The target was a CUB domain-containing protein from ticks (Ixodidae).

Target sequence: MEFITTPRFPDDYPPNTDCVWIIEPDVWGTQVKLNFSSFSLEDNCSVDWLDVKSGSNGLAPSVNHYCGQRNPSTLIGTAFMLIFHSDSVGSAKGFNISISAVGLGE

Starting nanobody, numbered sequentially along the chain: QVQLVESGGGLVQAGGSLRLSCAASGSTVSTLVMGWYRQAPGKQRELVAVINPGGGTDYADSVEGRSTISSDNAKNTVYLQLSSLKPEDTAVYYCNAYEYNSRIAAPSPMYWGQGTQVTVSS

Predicted structure:
């Protein structure tokens, strides 16, 4: 099981930060599961957000655009691209996402 | 560390064409995933086109057939050619880059240029 977090987690994330994660399973034909164990971003969704795309490039369909304090539901898919953005003001604890494989025979 | 500088924006009549340029420094464009985003007033920033290491390209539906993304590795520059421009294409266009990283827990920083304004008049 691996985890991805905003920078400095569990401390507040830094301003003016843009990060990208590409999450693909090691074994072709398996799926990945994203579980949000912690999620807290600035309430203004136009300035701080996490975008989750169903696929491994930026033109993949956006599954969800997350912000604010509500913890997202678990996601399962064949690949994900996550893009985090923070602006110059406002901050929060950020997120911690656990990543696990879900595959044939699992 | 990676710096991106856009140029080539301006005012153009509908039906016209523009070529946007993005000069990179601090890394070679052939090792980056490079893209162009745009943001119209009051709208969310949207990805327009992407070029991968090795030259593979992909386009948003809104500009497919009317745009071409390309790279000139000798000049370390990526271009977006826009044609058959419409007033709806009016936006600030941003160059974007990140390194492809297959390590799940190791994020890649995403780099942005300052933006170049494209205005399409009718």
């Amino acid at each position: 099981m691996e985890f991805i977090t905003t920078p400095r987690f569990p401390d507040d994330y830094p301003p003016n930060t843009d990060c990208v994660w590409i999450i693909e399973p090691d074994v072709w034909g398996t799926q990945v599961k994203l579980n949000f164990s912690s999620f807290s971003l600035e309430d203004n969704c136009s300035v701080d957000w996490l975008d989750v795309k169903s696929g491994s490039n930026g033109l993949a369909p956006s599954v969800n655009h997350y912000c604010g304090q509500r913890n997202p539901s678990t996601l399962i898919g064949t690949a994900f691209m996550l893009i985090f953005h923070s602006d110059s003001v406002g901050s929060a604890k950020g997120f911690n996402i656990s990543i696990s494989a879900v595959g044939l025979g699992e | 560390q990676v710096q991106l500088v856009e140029s080539g924006g301006g005012l153009v009549q509908a039906g016209g064409s523009l070529r946007l340029s993005c000069a990179a420094s601090g890394s070679t464009v052939s090792t980056l995933v490079m893209g162009w985003y745009r943001q119209a007033p009051g709208k969310q920033r949207e990805l327009v086109a992407v070029i991968n290491p090795g030259g593979g390209t992909d386009y948003a539906d809104s500009v497919e057939g009317r745009s071409t993304i390309s790279s000139d590795n000798a000049k370390n520059t990526v271009y977006l050619q826009l044609s058959s421009l419409k007033p709806e294409d009016t936006a600030v266009y941003y160059c974007n880059a990140y390194e492809y990283n297959s390590r799940i827990a190791a994020p890649s920083p995403m780099y942005w240029g300052q933006g170049t304004q494209v205005t399409v008049s009718s």

All structures and effects on binding described here were predicted by computer rather than measured.

## Mutant 1: positions 58 and 108

The binder mutations Asp58Ile and Ser108Val replaced a CDR2 aspartate that lay against target Leu59 and a CDR3 serine whose backbone hydrogen-bonded to that of target Val20. The mutant scored below the starting design. No reliable complex was predicted, so the loss could not be traced to either branched, nonpolar side chain.

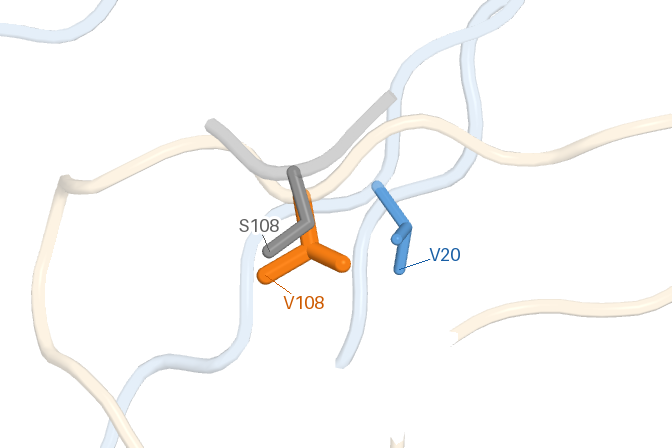
Ser108Val beside target Val20, with the old side chain in gray, the new one in orange and the target in blue. Here and below, any dashes link polar atoms that lie close in one sampled model; the discussion ignores those that don't recur across predictions.

## Mutant 2: positions 58 and 98

Asp58Ile was next paired with Tyr98Lys in CDR3, where the tyrosine rested on target Val20 and Met81. The pair was predicted to be deleterious. Its binding mode was uncertain, although a charged lysine would plausibly suit those nonpolar strand residues less well than an aromatic ring.

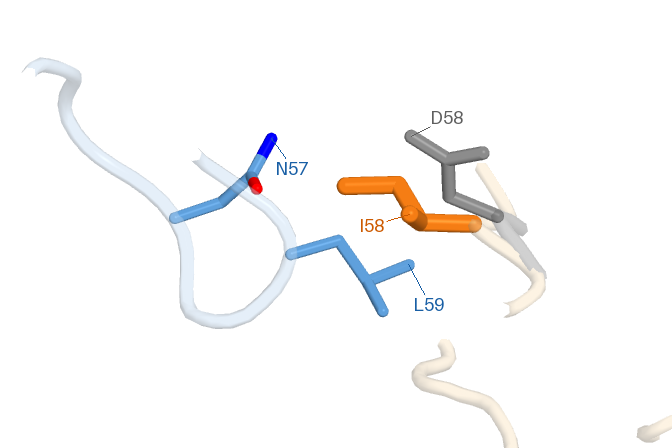
Asp58Ile, superimposed on the earlier design's pose, near target Asn57 and Leu59.

## Mutant 3: positions 108 and 110

Ser108Glu and Met110Asn altered CDR3 residues that paired, backbone to backbone, with target Val20 and Asp18, respectively. The methionine also touched target Asp18, Val20 and Ile83. This mutant came out behind in the prediction and could not be placed with confidence. Losing the methionine's nonpolar surface may have contributed, but its effect was not separated from that of the new charge.

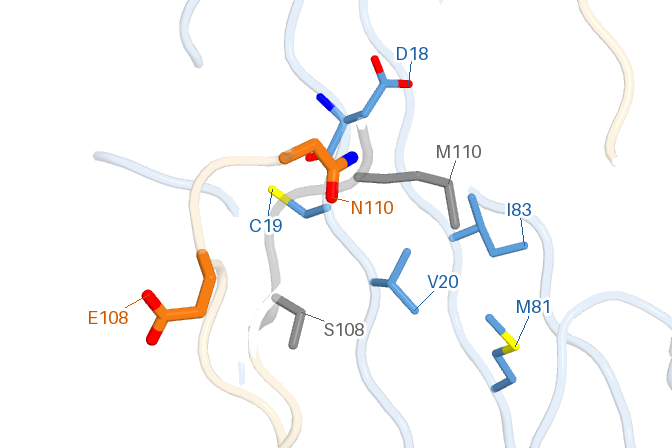
Met110Asn and Ser108Glu with target Asp18, Val20 and Ile83.

## Mutant 4: positions 98 and 100

Tyr98Ala and Tyr100Ile removed two rings from CDR3. The first had covered target Val20 and Met81, while the second had touched target Ile22 and hydrogen-bonded to Glu24. The mutant scored below the starting design. No dependable pose emerged, but the smaller side chains probably offered less cover for the target's nonpolar strands.

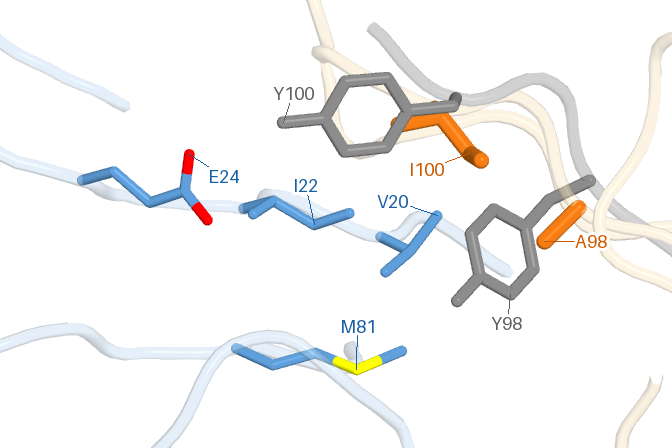
Tyr100Ile and Tyr98Ala, overlaid on the earlier pose, with target Val20, Ile22, Glu24 and Met81.

## Mutant 5: positions 103 and 108

Arg103Asp reversed a CDR3 charge that had no steady partner on the target, and Ser108Gln lengthened the residue paired with target Val20. Together they were predicted to be neutral, and the starting design was kept. The modelled complex was too uncertain to explain why.

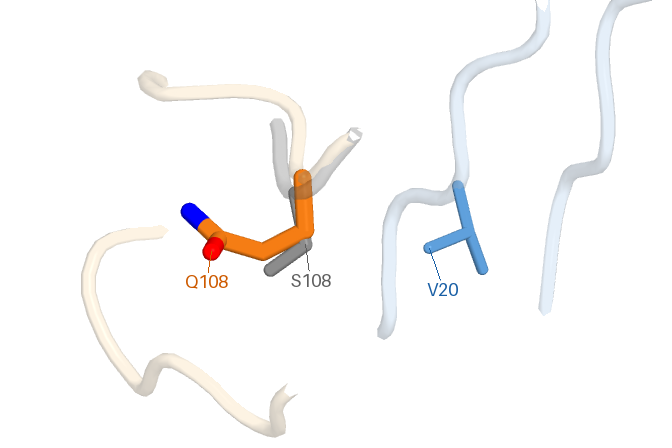
Ser108Gln beside target Val20.

## Mutant 6: position 107

Pro107Met replaced a CDR3 proline that sat against target Cys19 and Trp21. This single mutant scored far above the starting design and became the best design so far. The methionine retained both contacts and also reached target Pro7, while binder Ala105 gained a main-chain hydrogen bond to target Ile22.

The longer, flexible side chain probably fitted this nonpolar patch more fully. Proline also restricts the backbone, so its removal may have let CDR3 pair further along the target strand.

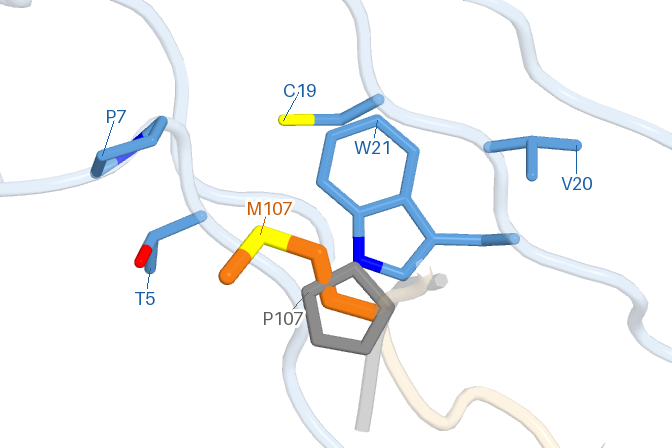
Pro107Met among target Thr5, Pro7, Cys19, Val20 and Trp21.

## Mutant 7: positions 59 and 98

With Met107 in place, Tyr59Phe changed a CDR2 residue that only grazed target Leu59, and Tyr98Gln replaced the ring on target Val20 and Met81. The prediction put this mutant far behind the best design so far. It had no well-defined pose, but the polar glutamine seemed a likelier cause than the loss of a peripheral hydroxyl.

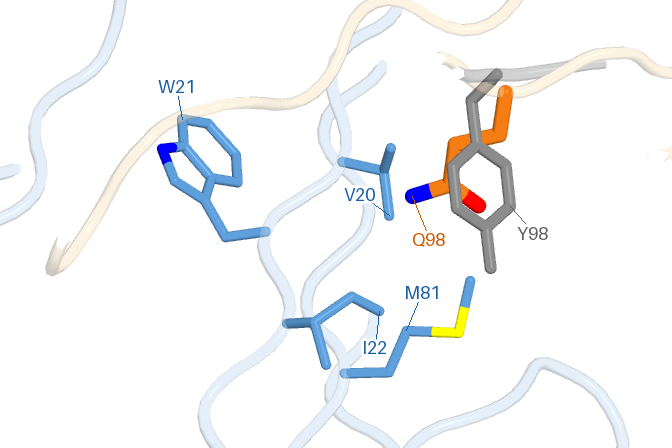
Tyr98Gln, overlaid on the earlier pose, with target Val20, Trp21, Ile22 and Met81.

## Mutant 8: position 98

Tyr98Asn alone exchanged the ring over target Val20 and Met81 for a short amide. It was predicted to be strongly deleterious, and the binder could no longer be placed reliably. This result isolated the importance of the tyrosine, whose broad face probably shielded nonpolar surface that asparagine could not.

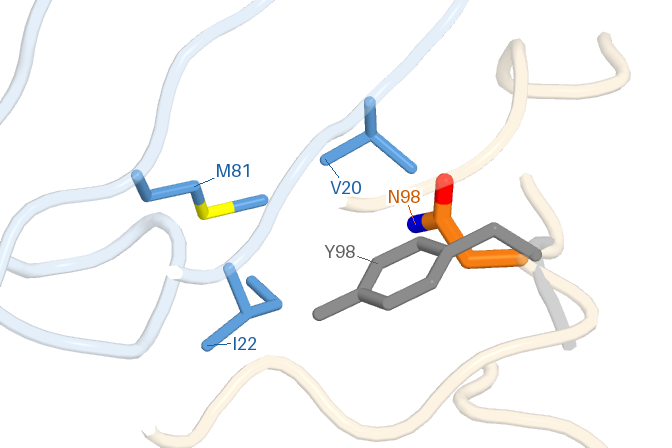
Tyr98Asn, superimposed on the earlier pose, with target Val20, Ile22 and Met81.

## Mutant 9: positions 98 and 105

Tyr98Leu made the side chain facing target Val20 and Met81 aliphatic, and Ala105Phe enlarged the residue bonded to the backbone of target Ile22. The mutant scored far below the best design so far, with no trustworthy pose. Leucine may have been a poor substitute for the ring, phenylalanine may have crowded the paired strands, or both.

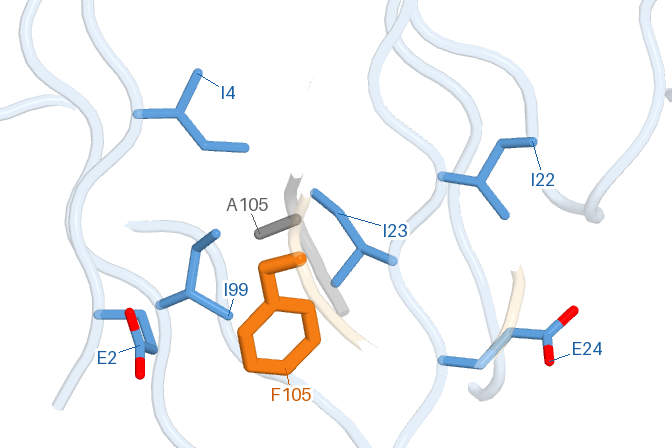
Ala105Phe with target Glu2, Ile4, Ile22, Ile23, Glu24 and Ile99.

## Mutant 10: positions 98 and 106

Tyr98Ile, again opposite target Val20 and Met81, was combined with Ala106Met, where the alanine had brushed target Val20, Trp21 and Ile22. The pair came out behind in the prediction.

Binder Ile98 reached only Val20, Met106 merely grazed Trp21, and the pose shifted. Binder Val50 gained contacts with target Asn57 and Leu59, and binder Asn52 hydrogen-bonded to that asparagine. However, CDR3 lost its backbone bonds to target Asp18 and Ile22 and its contact with Pro7, which apparently outweighed those gains.

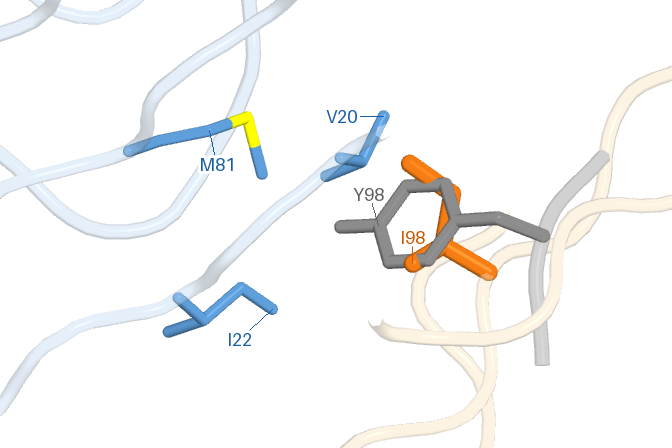
Tyr98Ile with target Val20, Ile22 and Met81.

## Mutant 11: position 109

Pro109Gly replaced a CDR3 proline in marginal contact with target Asp18. The mutation was predicted to be deleterious. Glycine made the same faint contact, so the interface offered no explanation. Its flexibility may have made it costlier to hold neighbouring Ser108 and Met110 against the target strand.

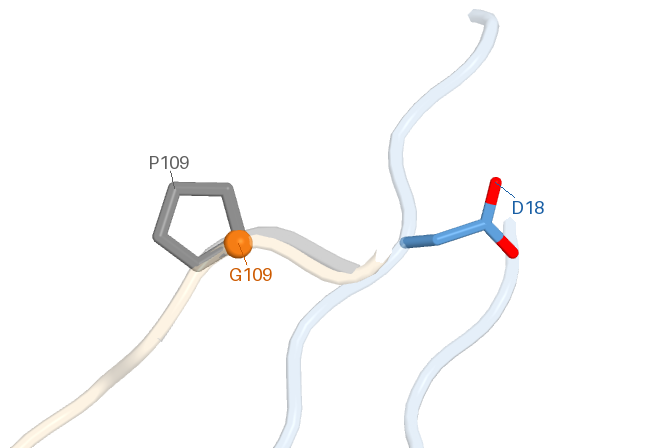
Pro109Gly beside target Asp18.

## Mutant 12: positions 101 and 105

Asn101Gln changed a CDR3 residue with no persistent target contact, and Ala105Gly trimmed the residue paired with target Ile22. The mutant scored above the best design so far, and both mutations were carried forward. Gln101 remained without a steady partner, and Gly105 kept the backbone bond. Glycine may have eased the approach of the two chains, although neither mutation was tested alone.

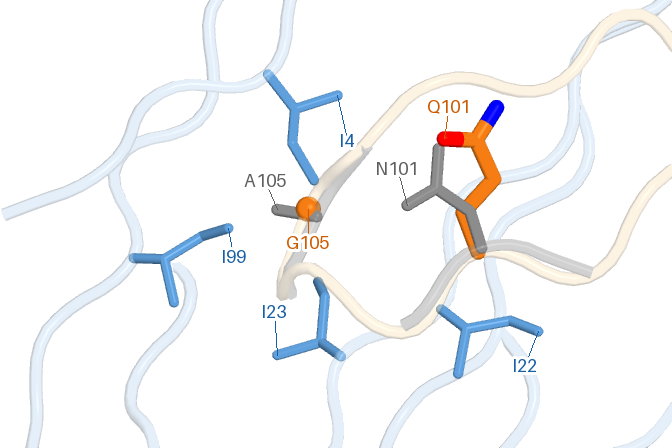
Ala105Gly and Asn101Gln with target Ile4, Ile22, Ile23 and Ile99.

## Mutant 13: positions 58 and 105

Asp58Glu lengthened the acid lying on target Leu59, and Gly105Phe added a ring to the residue bonded to target Ile22. This combination fell far behind in the prediction.

Binder Glu58 now hydrogen-bonded to target Asn57. Phe105 kept its backbone bond and also touched target Glu2, Ile23 and Ile99. These added contacts did not explain the loss, though accommodating the ring may have strained the loop.

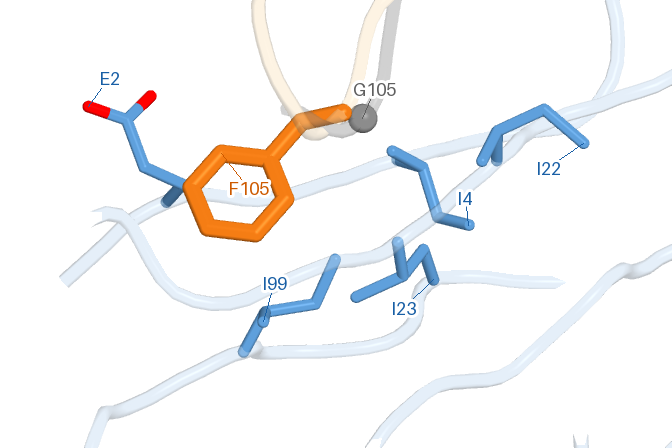
Gly105Phe with target Glu2, Ile4, Ile22, Ile23 and Ile99.

## Mutant 14: positions 56 and 109

Gly56Arg placed a charge at a CDR2 position without steady target contact, while Pro109Glu replaced the proline that skimmed target Asp18. The pair was predicted to be beneficial and was retained.

Neither residue gained a contact, and binder Asp58 lost its contact with target Leu59, so the source of the benefit was unclear. Proline was evidently not essential at position 109, consistent with the earlier loss there arising from glycine's flexibility.

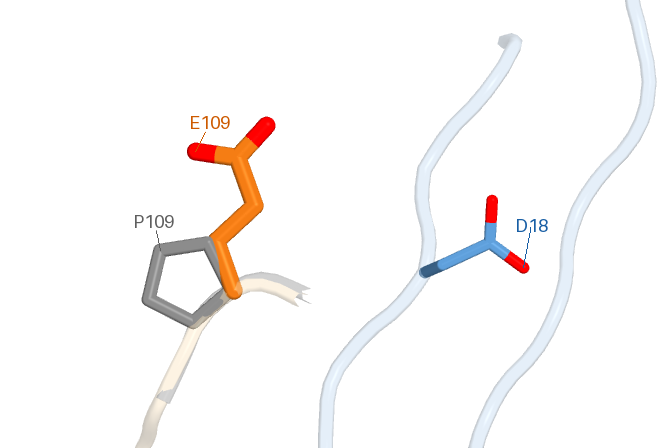
Pro109Glu beside target Asp18.

## Mutant 15: positions 59 and 105

Tyr59Val shortened the CDR2 residue at the fringe of target Leu59, and Gly105Glu put an acid at the position paired with target Ile22. The mutant scored below the best design so far.

Val59 remained peripheral, but Glu105 lost the backbone bond and lay against target Glu2, suggesting repulsion between like charges. Binder Ile104 moved from target Glu24 to Glu2, binder Met110 left target Ile83, and binder Asp58 returned to target Leu59.

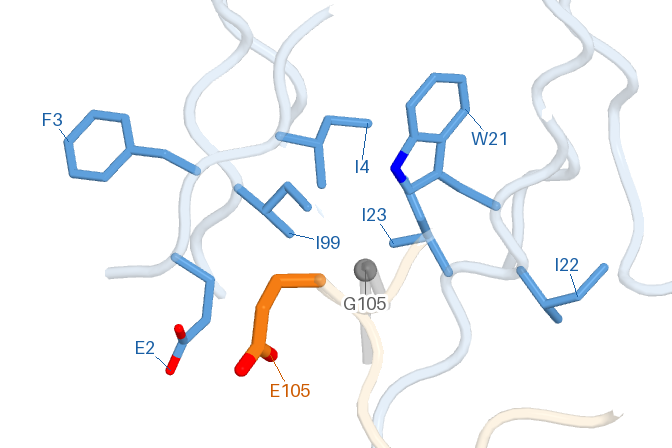
Gly105Glu with target residues including Glu2, Ile22, Ile23 and Ile99.

## Mutant 16: positions 105 and 107

Gly105Ala and Met107Pro restored two starting residues, replacing the glycine bonded to target Ile22 and the methionine on target Pro7, Cys19 and Trp21. The reversion was predicted to be strongly deleterious and left the pose unresolved. Proline was the likelier cause, since alanine had supported the backbone bond when Met107 was present.

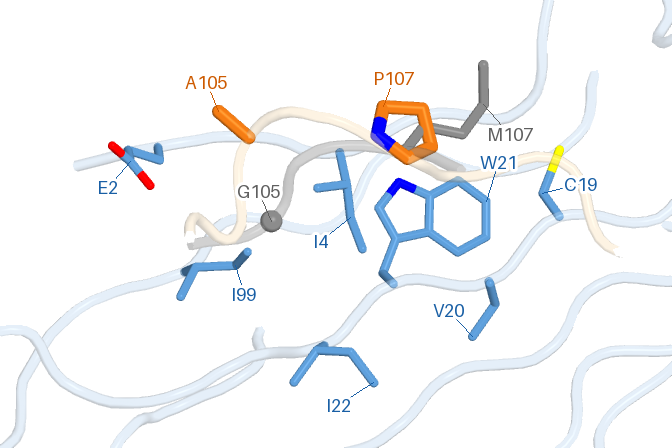
Met107Pro and Gly105Ala with target residues including Cys19, Trp21 and Ile22.

## Mutant 17: positions 34 and 54

Met34Val in CDR1 and Gly54Tyr in CDR2 changed residues that made no lasting contact with the target. The mutant came out ahead in the prediction and became the best design so far.

Neither new side chain engaged the target. Binder Asp58 regained target Leu59, while binder Met110 lost target Ile83. These small changes did not account for the gain, which may have reflected an indirect effect on loop shape.

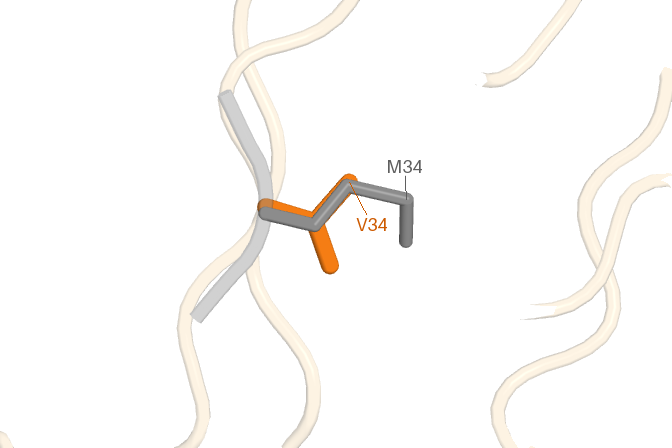
Met34Val, with no target residue near enough to be drawn.

## Mutant 18: positions 98 and 108

Tyr98Asp replaced the ring on target Val20 and Met81, and Ser108Thr added a methyl group to the residue paired with the Val20 backbone. The mutant scored far below the best design so far and gave no credible pose. A short, charged side chain facing nonpolar residues was the probable cause, although the threonine may have contributed.

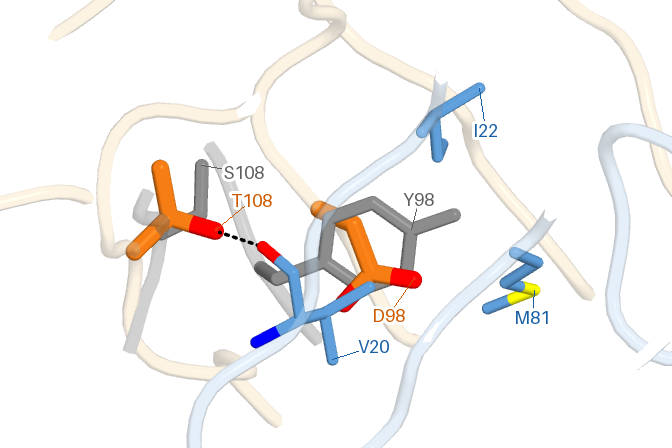
Tyr98Asp and Ser108Thr with target Val20, Ile22 and Met81.

## What the predictions favored

The best design overall was mutant 17, which scored far above the start and had a confidently predicted interface. It carried Met34Val, Gly54Tyr, Gly56Arg, Asn101Gln, Ala105Gly, Pro107Met and Pro109Glu.

Final sequence: QVQLVESGGGLVQAGGSLRLSCAASGSTVSTLVVGWYRQAPGKQRELVAVINPYGRTDYADSVEGRSTISSDNAKNTVYLQLSSLKPEDTAVYYCNAYEYQSRIGAMSEMYWGQGTQVTVSS

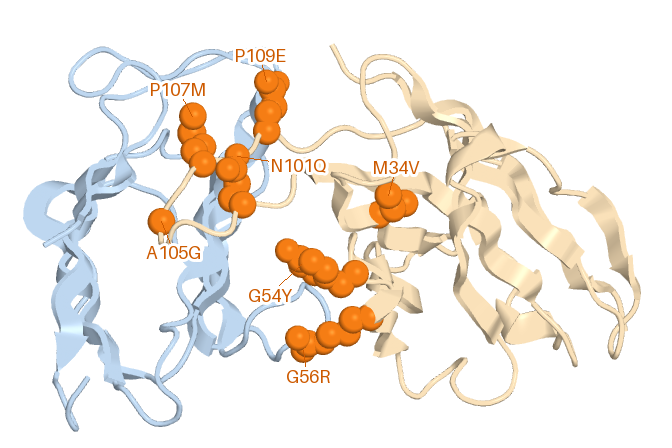
The final complex, with the target in pale blue, the binder in pale orange and the side chains that differ from the start as orange spheres.

The predictions favored a CDR3 that ran alongside a target strand, with binder Gly105, Ser108 and Met110 making backbone hydrogen bonds to target Ile22, Val20 and Asp18, respectively. The clearest side-chain preferences were for methionine at binder position 107, against target Pro7, Cys19 and Trp21, and for tyrosine at 98, over target Val20 and Met81. Nonpolar binder residues supplied further contacts: Met110 with target Asp18 and Val20, Ile104 with target Ile23 and Glu24, and Leu47 and Val50 with the target loop from Asn57 to Leu59. Binder Asp58 also hydrogen-bonded to that loop.

The predictions disfavored proline at binder position 107, glycine at 109 and every mutant lacking Tyr98, whether the replacement was polar, charged or aliphatic. On the evidence of paired mutations only, they also favored keeping position 105 small, avoiding both a bulky ring and a negative charge beside target Glu2.